The target was an acyl carrier protein from Fibrobacterota: MDLPSDEQLLERVQNVAIEILKVKREEVTSGAKFIDDLGADSLDKVTLLMALEDEFKESISDEEAKELTTVGSTVDFIKRKIGGIKQ

The starting binder was a nanobody, numbered here sequentially along its chain: QVQLVESGGGSVQAGGSLRLSCAASGSDFILAPSGWYRQAPGKQRELVAAILSGGETIYADFVKGRFTISRDNAKNTVYLQMNSLKPEDTAVYYCKAFIYLGIPRRKLDDYWGQGTQVTVSS

Here is the predicted structure of the unmutated complex.
Amino acid sequence: MDLPSDEQLLERVQNVAIEILKVKREEVTSGAKFIDDLGADSLDKVTLLMALEDEFKESISDEEAKELTTVGSTVDFIKRKIGGIKQ
Amino acid sequence: QVQLVESGGGSVQAGGSLRLSCAASGSDFILAPSGWYRQAPGKQRELVAAILSGGETIYADFVKGRFTISRDNAKNTVYLQMNSLKPEDTAVYYCKAFIYLGIPRRKLDDYWGQGTQVTVSS
Repeated sequence: MDLPSDEQLLERVQNVAIEILKVKREEVTSGAKFIDDLGADSLDKVTLLMALEDEFKESISDEEAKELTTVGSTVDFIKRKIGGIKQ
Repeated sequence: QVQLVESGGGSVQAGGSLRLSCAASGSDFILAPSGWYRQAPGKQRELVAAILSGGETIYADFVKGRFTISRDNAKNTVYLQMNSLKPEDTAVYYCKAFIYLGIPRRKLDDYWGQGTQVTVSS
């Protein structure tokens, strides 16, 4: 399995956020908060999580979802999830 | 090529009930998370209720218990049952749905209905 670079992971997360939230790429900085900065409501957030699962082929539990508050924390989570071996 | 068509709005007296419907039509699509929003004059549009792909529901605090969101997957229709209506519920109600286009699912996008007026008289 090819592991994407940090830049590739960030770009893929940004693309998902832009598609779901209809925001501009320059707004989707690593520190941007989905709710407070990018205007996501509850429907947007659950849809964003679903789209991330589809993009990265990884499951995200409700508990894990609580740590996905920013673009950067989401990239960090995906990096750990893809880089780990799960049974 | 997906359209959302809302129906069921109208005028009722306080304490009354209405059932809103949001039917998705088109070909080669699958409904994903969907919800109802409302916008009263001079106010920002706000989420009222949402239903996830697996059937889990989310309600705004002030409408929980009076409204029920549901979905009929066979009809691609989302419903909002509104009971015990209050004058403060007066608003245009909008359906929003995220939809997978194509088979297999190739693109996820969001769609809005045109809105349906709900008016609750005291």

Every structure and binding outcome described here was computed, and none was measured.

With P33->F, I58->V and Y100->N on the binder, the predicted complex was far looser than with the parent, here the starting nanobody. In the parent, P33 in CDR1 and Y100 in CDR3 lay against target M50, Y100 also hydrogen-bonded to target D54, and I58 in CDR2 rested on target S42. The design could not be placed reliably on the target, so its new contacts were unknown and no single mutation could be blamed.

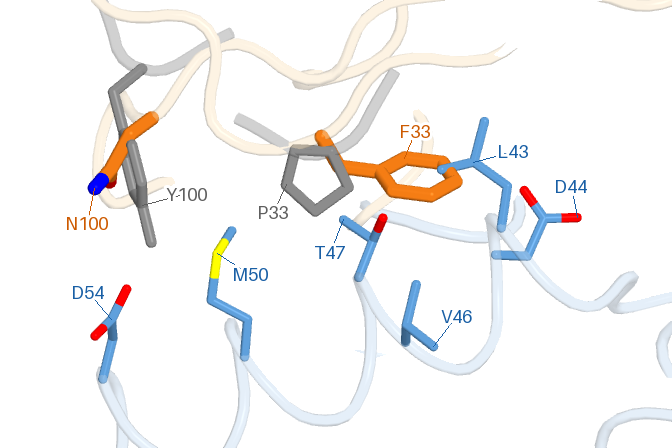
P33->F and Y100->N laid onto the parent's pose near target L43, T47, M50 and D54, with old side chains gray, new ones orange and target residues blue. The close-ups each come from a single predicted structure, whose polar contacts are dashed; the description keeps to bonds found in a majority of the models.

The design carrying P33->F and F98->L was predicted to bind far less strongly than the parent. The binder's F98, in CDR3, had covered target I20, L43 and T47, a largely nonpolar patch of helical surface. Leucine may have been too small to replace that ring, or phenylalanine too bulky at binder position 33, but no dependable pose emerged to distinguish the two.

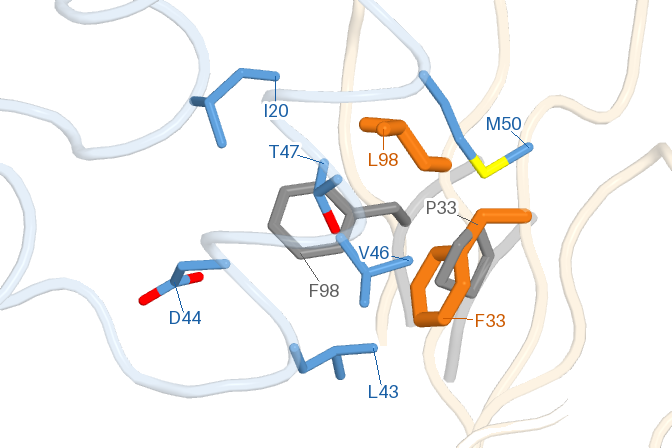
F98->L and P33->F beside target I20, L43, T47 and M50.

D109->S and D110->A in CDR3: predicted binding went up against the parent. Both aspartates had formed salt bridges with target K22. The new S109 hydrogen-bonded to target E19 and K22 and sat against E19, while A110 leaned on K22. Elsewhere, binder L47 lost its packing with target S42, and binder K96 its packing with target L43. Removing negative charge near the acidic E19 plausibly helped, since a hydroxyl can partner both an acid and a base, though neither mutation was tested alone. This design became the parent.

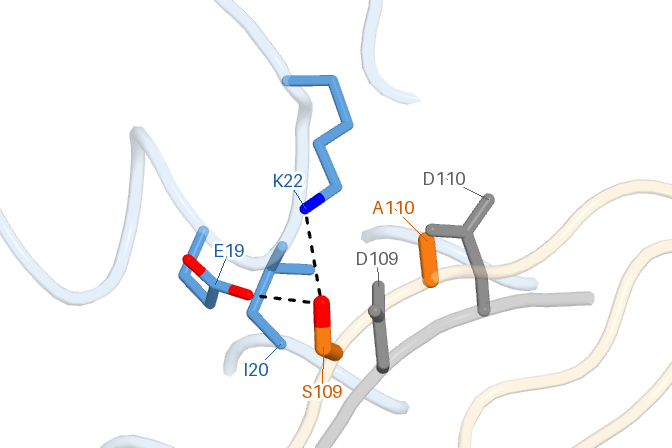
D109->S and D110->A beside target E19, I20 and K22.

I'd call K107->R, in CDR3, neutral for predicted binding. The lysine had made no lasting contact with the target, and the arginine only grazed target E19, while binder S109 lost its packing against that residue. Exchanging one positive side chain for another at the rim apparently mattered little here, and the parent was kept.

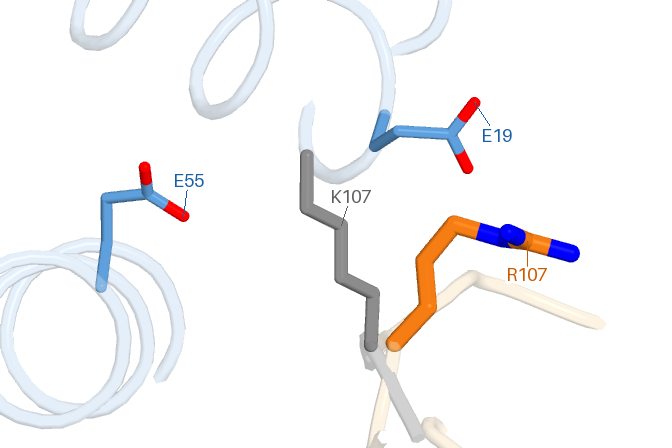
K107->R near target E19 and E55.

The complex formed with A32->R, Y100->S and L108->P was modelled as looser than the parent's. In CDR1, R32 made fuller contact with target M50 than alanine had. In CDR3, however, S100 gave up the tyrosine's hold on target M50 and D54, and P108 reached only target I20, where leucine had spanned I20, T47, M50 and A51. Binder S109 and A110 also lost their packing. The shorter CDR3 side chains probably uncovered more surface than the arginine could make up for.

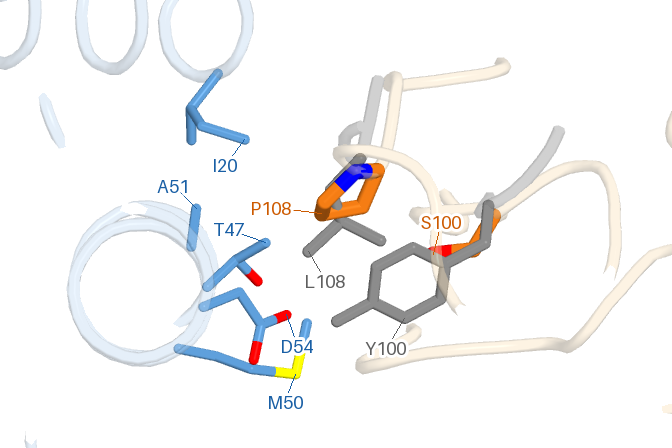
L108->P and Y100->S against target I20, T47, M50, A51 and D54.

With S34->L in CDR1 and F98->M in CDR3, the binder was expected to bind far more weakly than the parent. Binder position 34 only skimmed target L43 as either serine or leucine. M98 kept the contact with target T47 but let go of I20 and L43. Binder L47 picked up target L43, and binder A110 came off target K22. A flexible thioether seemed a poor substitute for a broad aromatic ring, although added bulk at position 34 may have contributed.

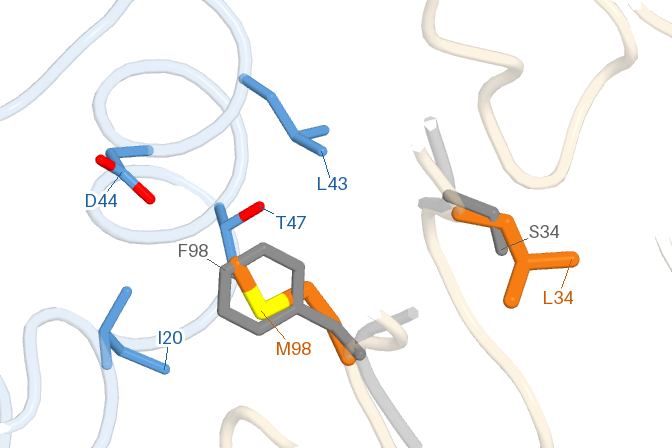
F98->M and S34->L beside target I20, L43, D44 and T47.

S34->Y, K96->R and K107->H on the binder: computed binding fell far below the parent's. R96 in CDR3 preserved the lysine's salt bridge with target D44 and added a hydrogen bond to the backbone of target I20. Y34, like the serine, scarcely met target L43, and H107 just reached target E19. Binder P33 and L47 gained packing, while S109 and A110 lost theirs. These contacts did not explain so large a fall. Enlarging S34 was common to this design and the previous one, which made it a suspect but no more.

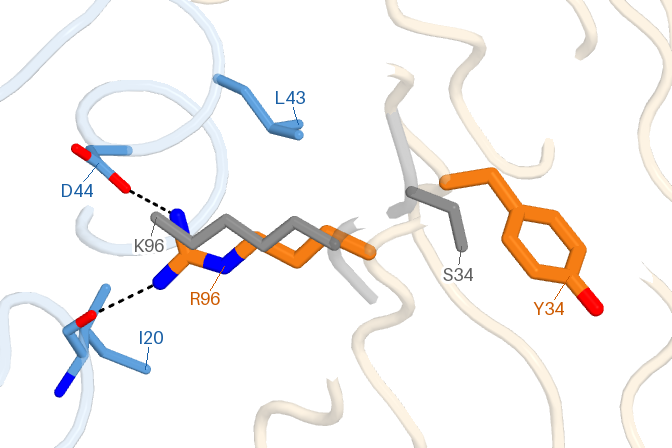
K96->R and S34->Y near target I20, L43 and D44.

I'd call the combination of A50->L, K96->Y and Y100->V a heavy loser for predicted binding. In the parent, the small A50 in CDR2 sat against target L43, K96 paired with target D44, and Y100 engaged target M50 and D54. The design had no trustworthy bound arrangement. On chemical grounds, tyrosine could not replace the lysine's charge, valine had no hydroxyl to offer D54, and leucine may have crowded L43.

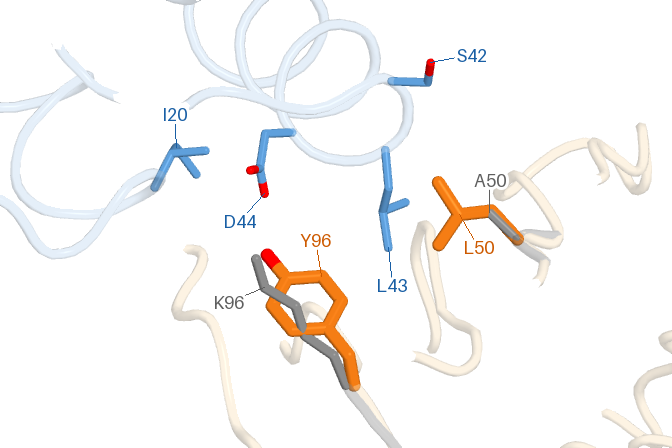
A50->L and K96->Y laid onto the parent's pose, with target I20, S42, L43 and D44.

The binder bearing P33->I, A50->K and L108->V formed a much looser complex than the parent in the prediction. All three original residues had met nonpolar parts of the target: P33 at M50, A50 at L43, and L108 across I20, T47, M50 and A51. The new binding geometry was too uncertain to read. A long, charged side chain beside target L43 was a plausible liability, as was the shorter reach of valine.

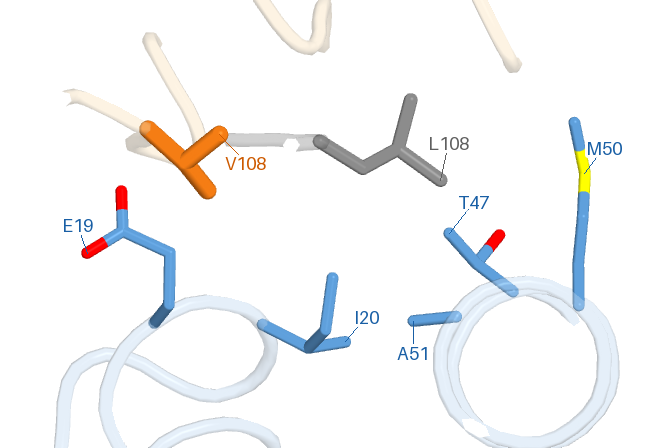
L108->V laid onto the parent's pose, with target I20, T47, M50 and A51.

The S109->R design was predicted to bind less strongly than the parent. Arginine formed a salt bridge with target E19, but it replaced the serine's hydrogen bonds to target E19 and K22 and its close fit against E19. As a lone mutation, it tied the loss to this CDR3 position. A small, neutral hydroxyl apparently suited the neighboring opposite charges better than a long cation that could satisfy only one of them.

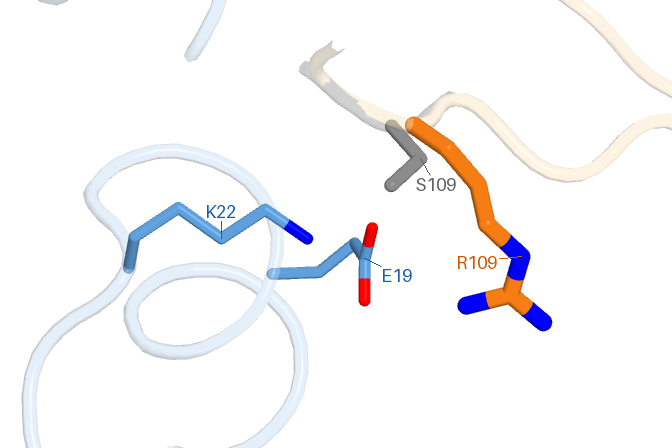
S109->R beside target E19 and K22.

F98->L, Y100->R and S109->K, all in CDR3: modelled binding dropped steeply from the parent's. These removed the ring over target I20, L43 and T47, the ring at target M50 and D54, and the hydroxyl linking target E19 and K22. No credible complex was obtained, so there was no evidence that the new positive charges found the target's acids.

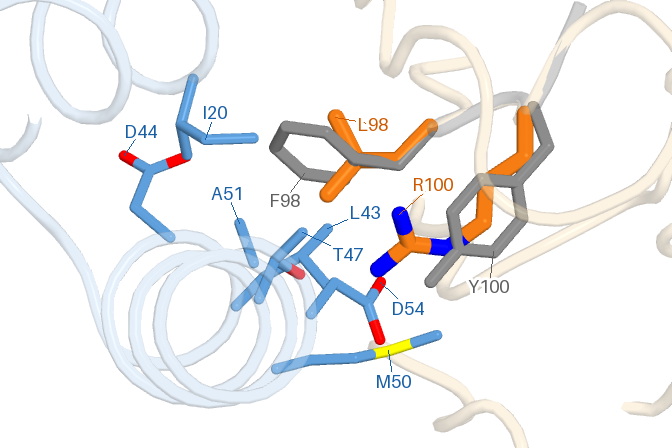
F98->L and Y100->R laid onto the parent's pose, with target I20, L43, T47, M50 and D54.

I'd rate S53->L, in CDR2, as neutral for computed binding. Serine and leucine each made only glancing contact with target M50. The extra hydrocarbon apparently lay too far out to be usefully buried, and the mutation was not carried forward.

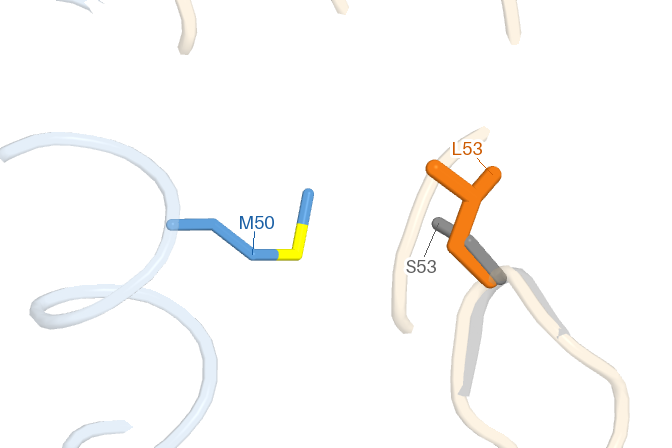
S53->L near target M50.

With P33->N, E56->G and G102->D, the predicted complex was tighter than with the parent. Where the CDR1 proline had rested on target M50, N33 lay against target L43 and hydrogen-bonded to target T47. Framework L47 on the binder also gained contact with L43, while binder S109 lost its packing with target E19. Neither position 56 in CDR2 nor position 102 in CDR3 held a steady target contact before or after. Pairing an amide with the threonine was the most visible explanation, but indirect effects of the other two mutations could not be excluded. All three passed into the new parent.

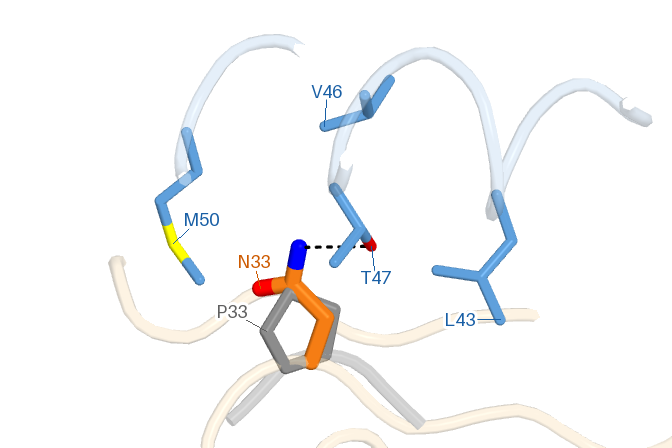
P33->N beside target L43, V46, T47 and M50.

The design with F98->I, Y100->F and K107->I was computed to bind more weakly than this parent. I98 retained target T47 but lost I20 and L43, as methionine had. F100, lacking the hydroxyl, lost the hydrogen bond to target D54 and only brushed that residue, and it no longer lay on target M50. Binder K107 had formed a salt bridge with target E19 in this parent, whereas isoleucine made no persistent contact. Binder A110 gained a backbone-to-backbone hydrogen bond with E19 and contact with I20, which apparently did not offset the losses.

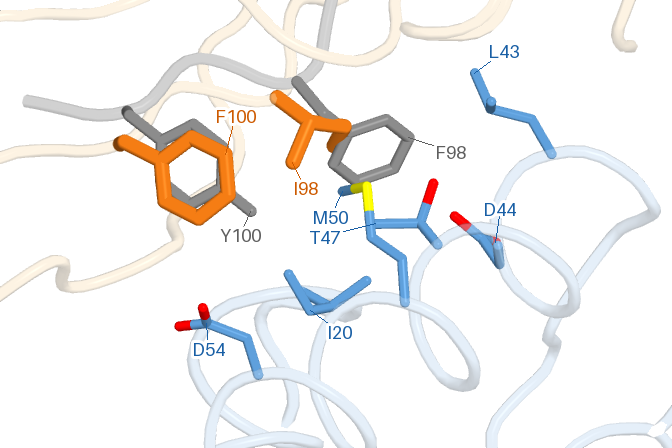
F98->I and Y100->F against target I20, L43, T47, M50 and D54.

K107->R on the current parent: predicted binding went up. The lysine had lain against target E19 and formed a salt bridge with it, while the arginine made only faint contact there, so the contacts did not account for the gain. The same mutation had been neutral in the earlier parent, suggesting that its value depended on the surrounding sequence. This design became the parent.

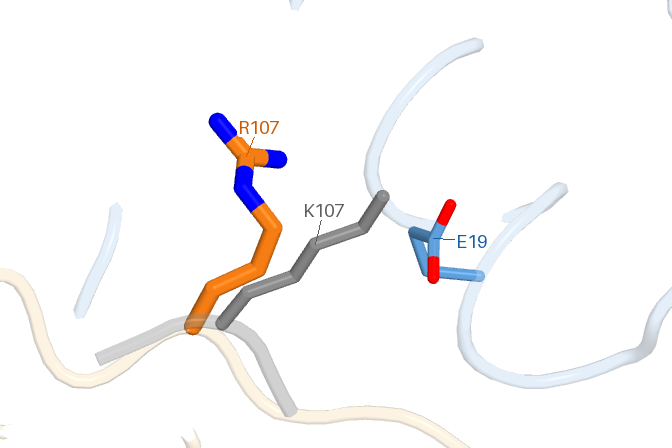
K107->R beside target E19.

I'd call R107->P, S109->D and A110->S, taken together, a loser for predicted binding. P107 remained at the fringe of target E19. D109 restored a salt bridge with target K22 but surrendered the serine's hydrogen bonds to K22 and to the side chain and backbone of E19. S110 had less contact with K22 than alanine had. Binder R106 gained a salt bridge with E19 and contacts with target A51 and D54, while binder L108 left target T47, hinting that CDR3 had shifted. The result fitted a preference for serine at position 109 without isolating it, and the parent stood.

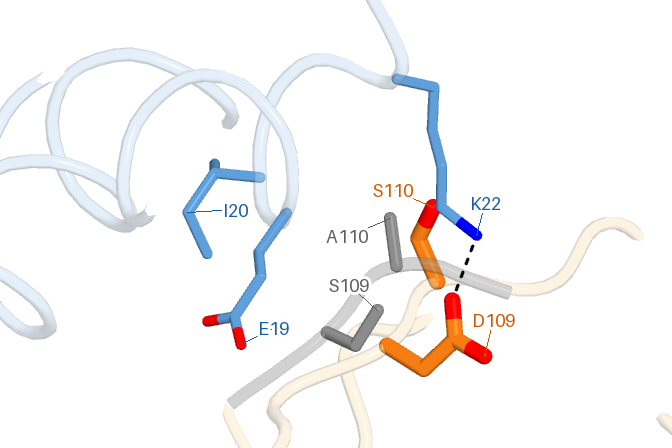
S109->D and A110->S beside target E19, I20 and K22.

The best design overall carried P33->N, E56->G, G102->D, K107->R, D109->S and D110->A. It had a confidently modelled interface and was predicted to bind far better than the starting nanobody: QVQLVESGGGSVQAGGSLRLSCAASGSDFILANSGWYRQAPGKQRELVAAILSGGGTIYADFVKGRFTISRDNAKNTVYLQMNSLKPEDTAVYYCKAFIYLDIPRRRLSAYWGQGTQVTVSS

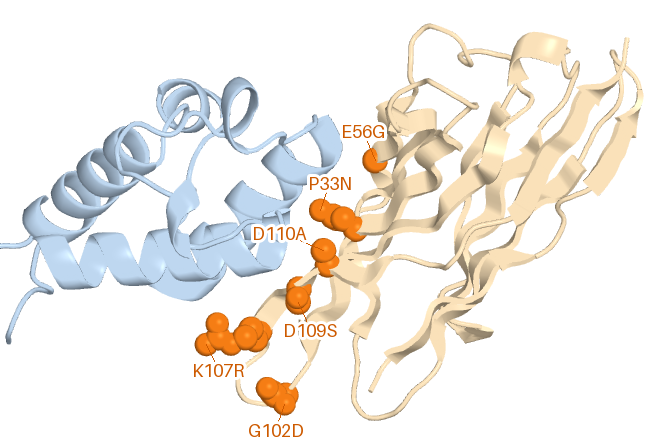
The whole final complex, with the target pale blue, the binder pale orange and the side chains that differ from the start as orange spheres.

The predictions favored a binder that covered the target's helical patch of I20, L43, V46, T47 and M50 and met the charges around its edge. In CDR3, that meant an aromatic F98 over target I20, L43 and T47, a full-length aliphatic L108 across target I20, T47 and M50, and Y100 with its ring on target M50 and its hydroxyl at target D54. The binder's small A50 and its framework Y37 and L47 surrounded target L43, while its L52 and I58 covered target V46 and S42. Polar contacts came from binder K96 to target D44, Y37 to target D41, and N33 to target T47. Beside target E19 and K22, the small, uncharged pair S109 and A110 was preferred, and arginine at binder position 107 helped only in the later parent.

The predictions disfavored designs that replaced F98 or Y100, shortened L108, enlarged S34 or A50, or put a larger hydrophobic residue at position 33, though all of that evidence came from combined mutations. The cleanest warning was against arginine at binder position 109, where a new salt bridge was predicted to be worth less than the serine contacts it displaced.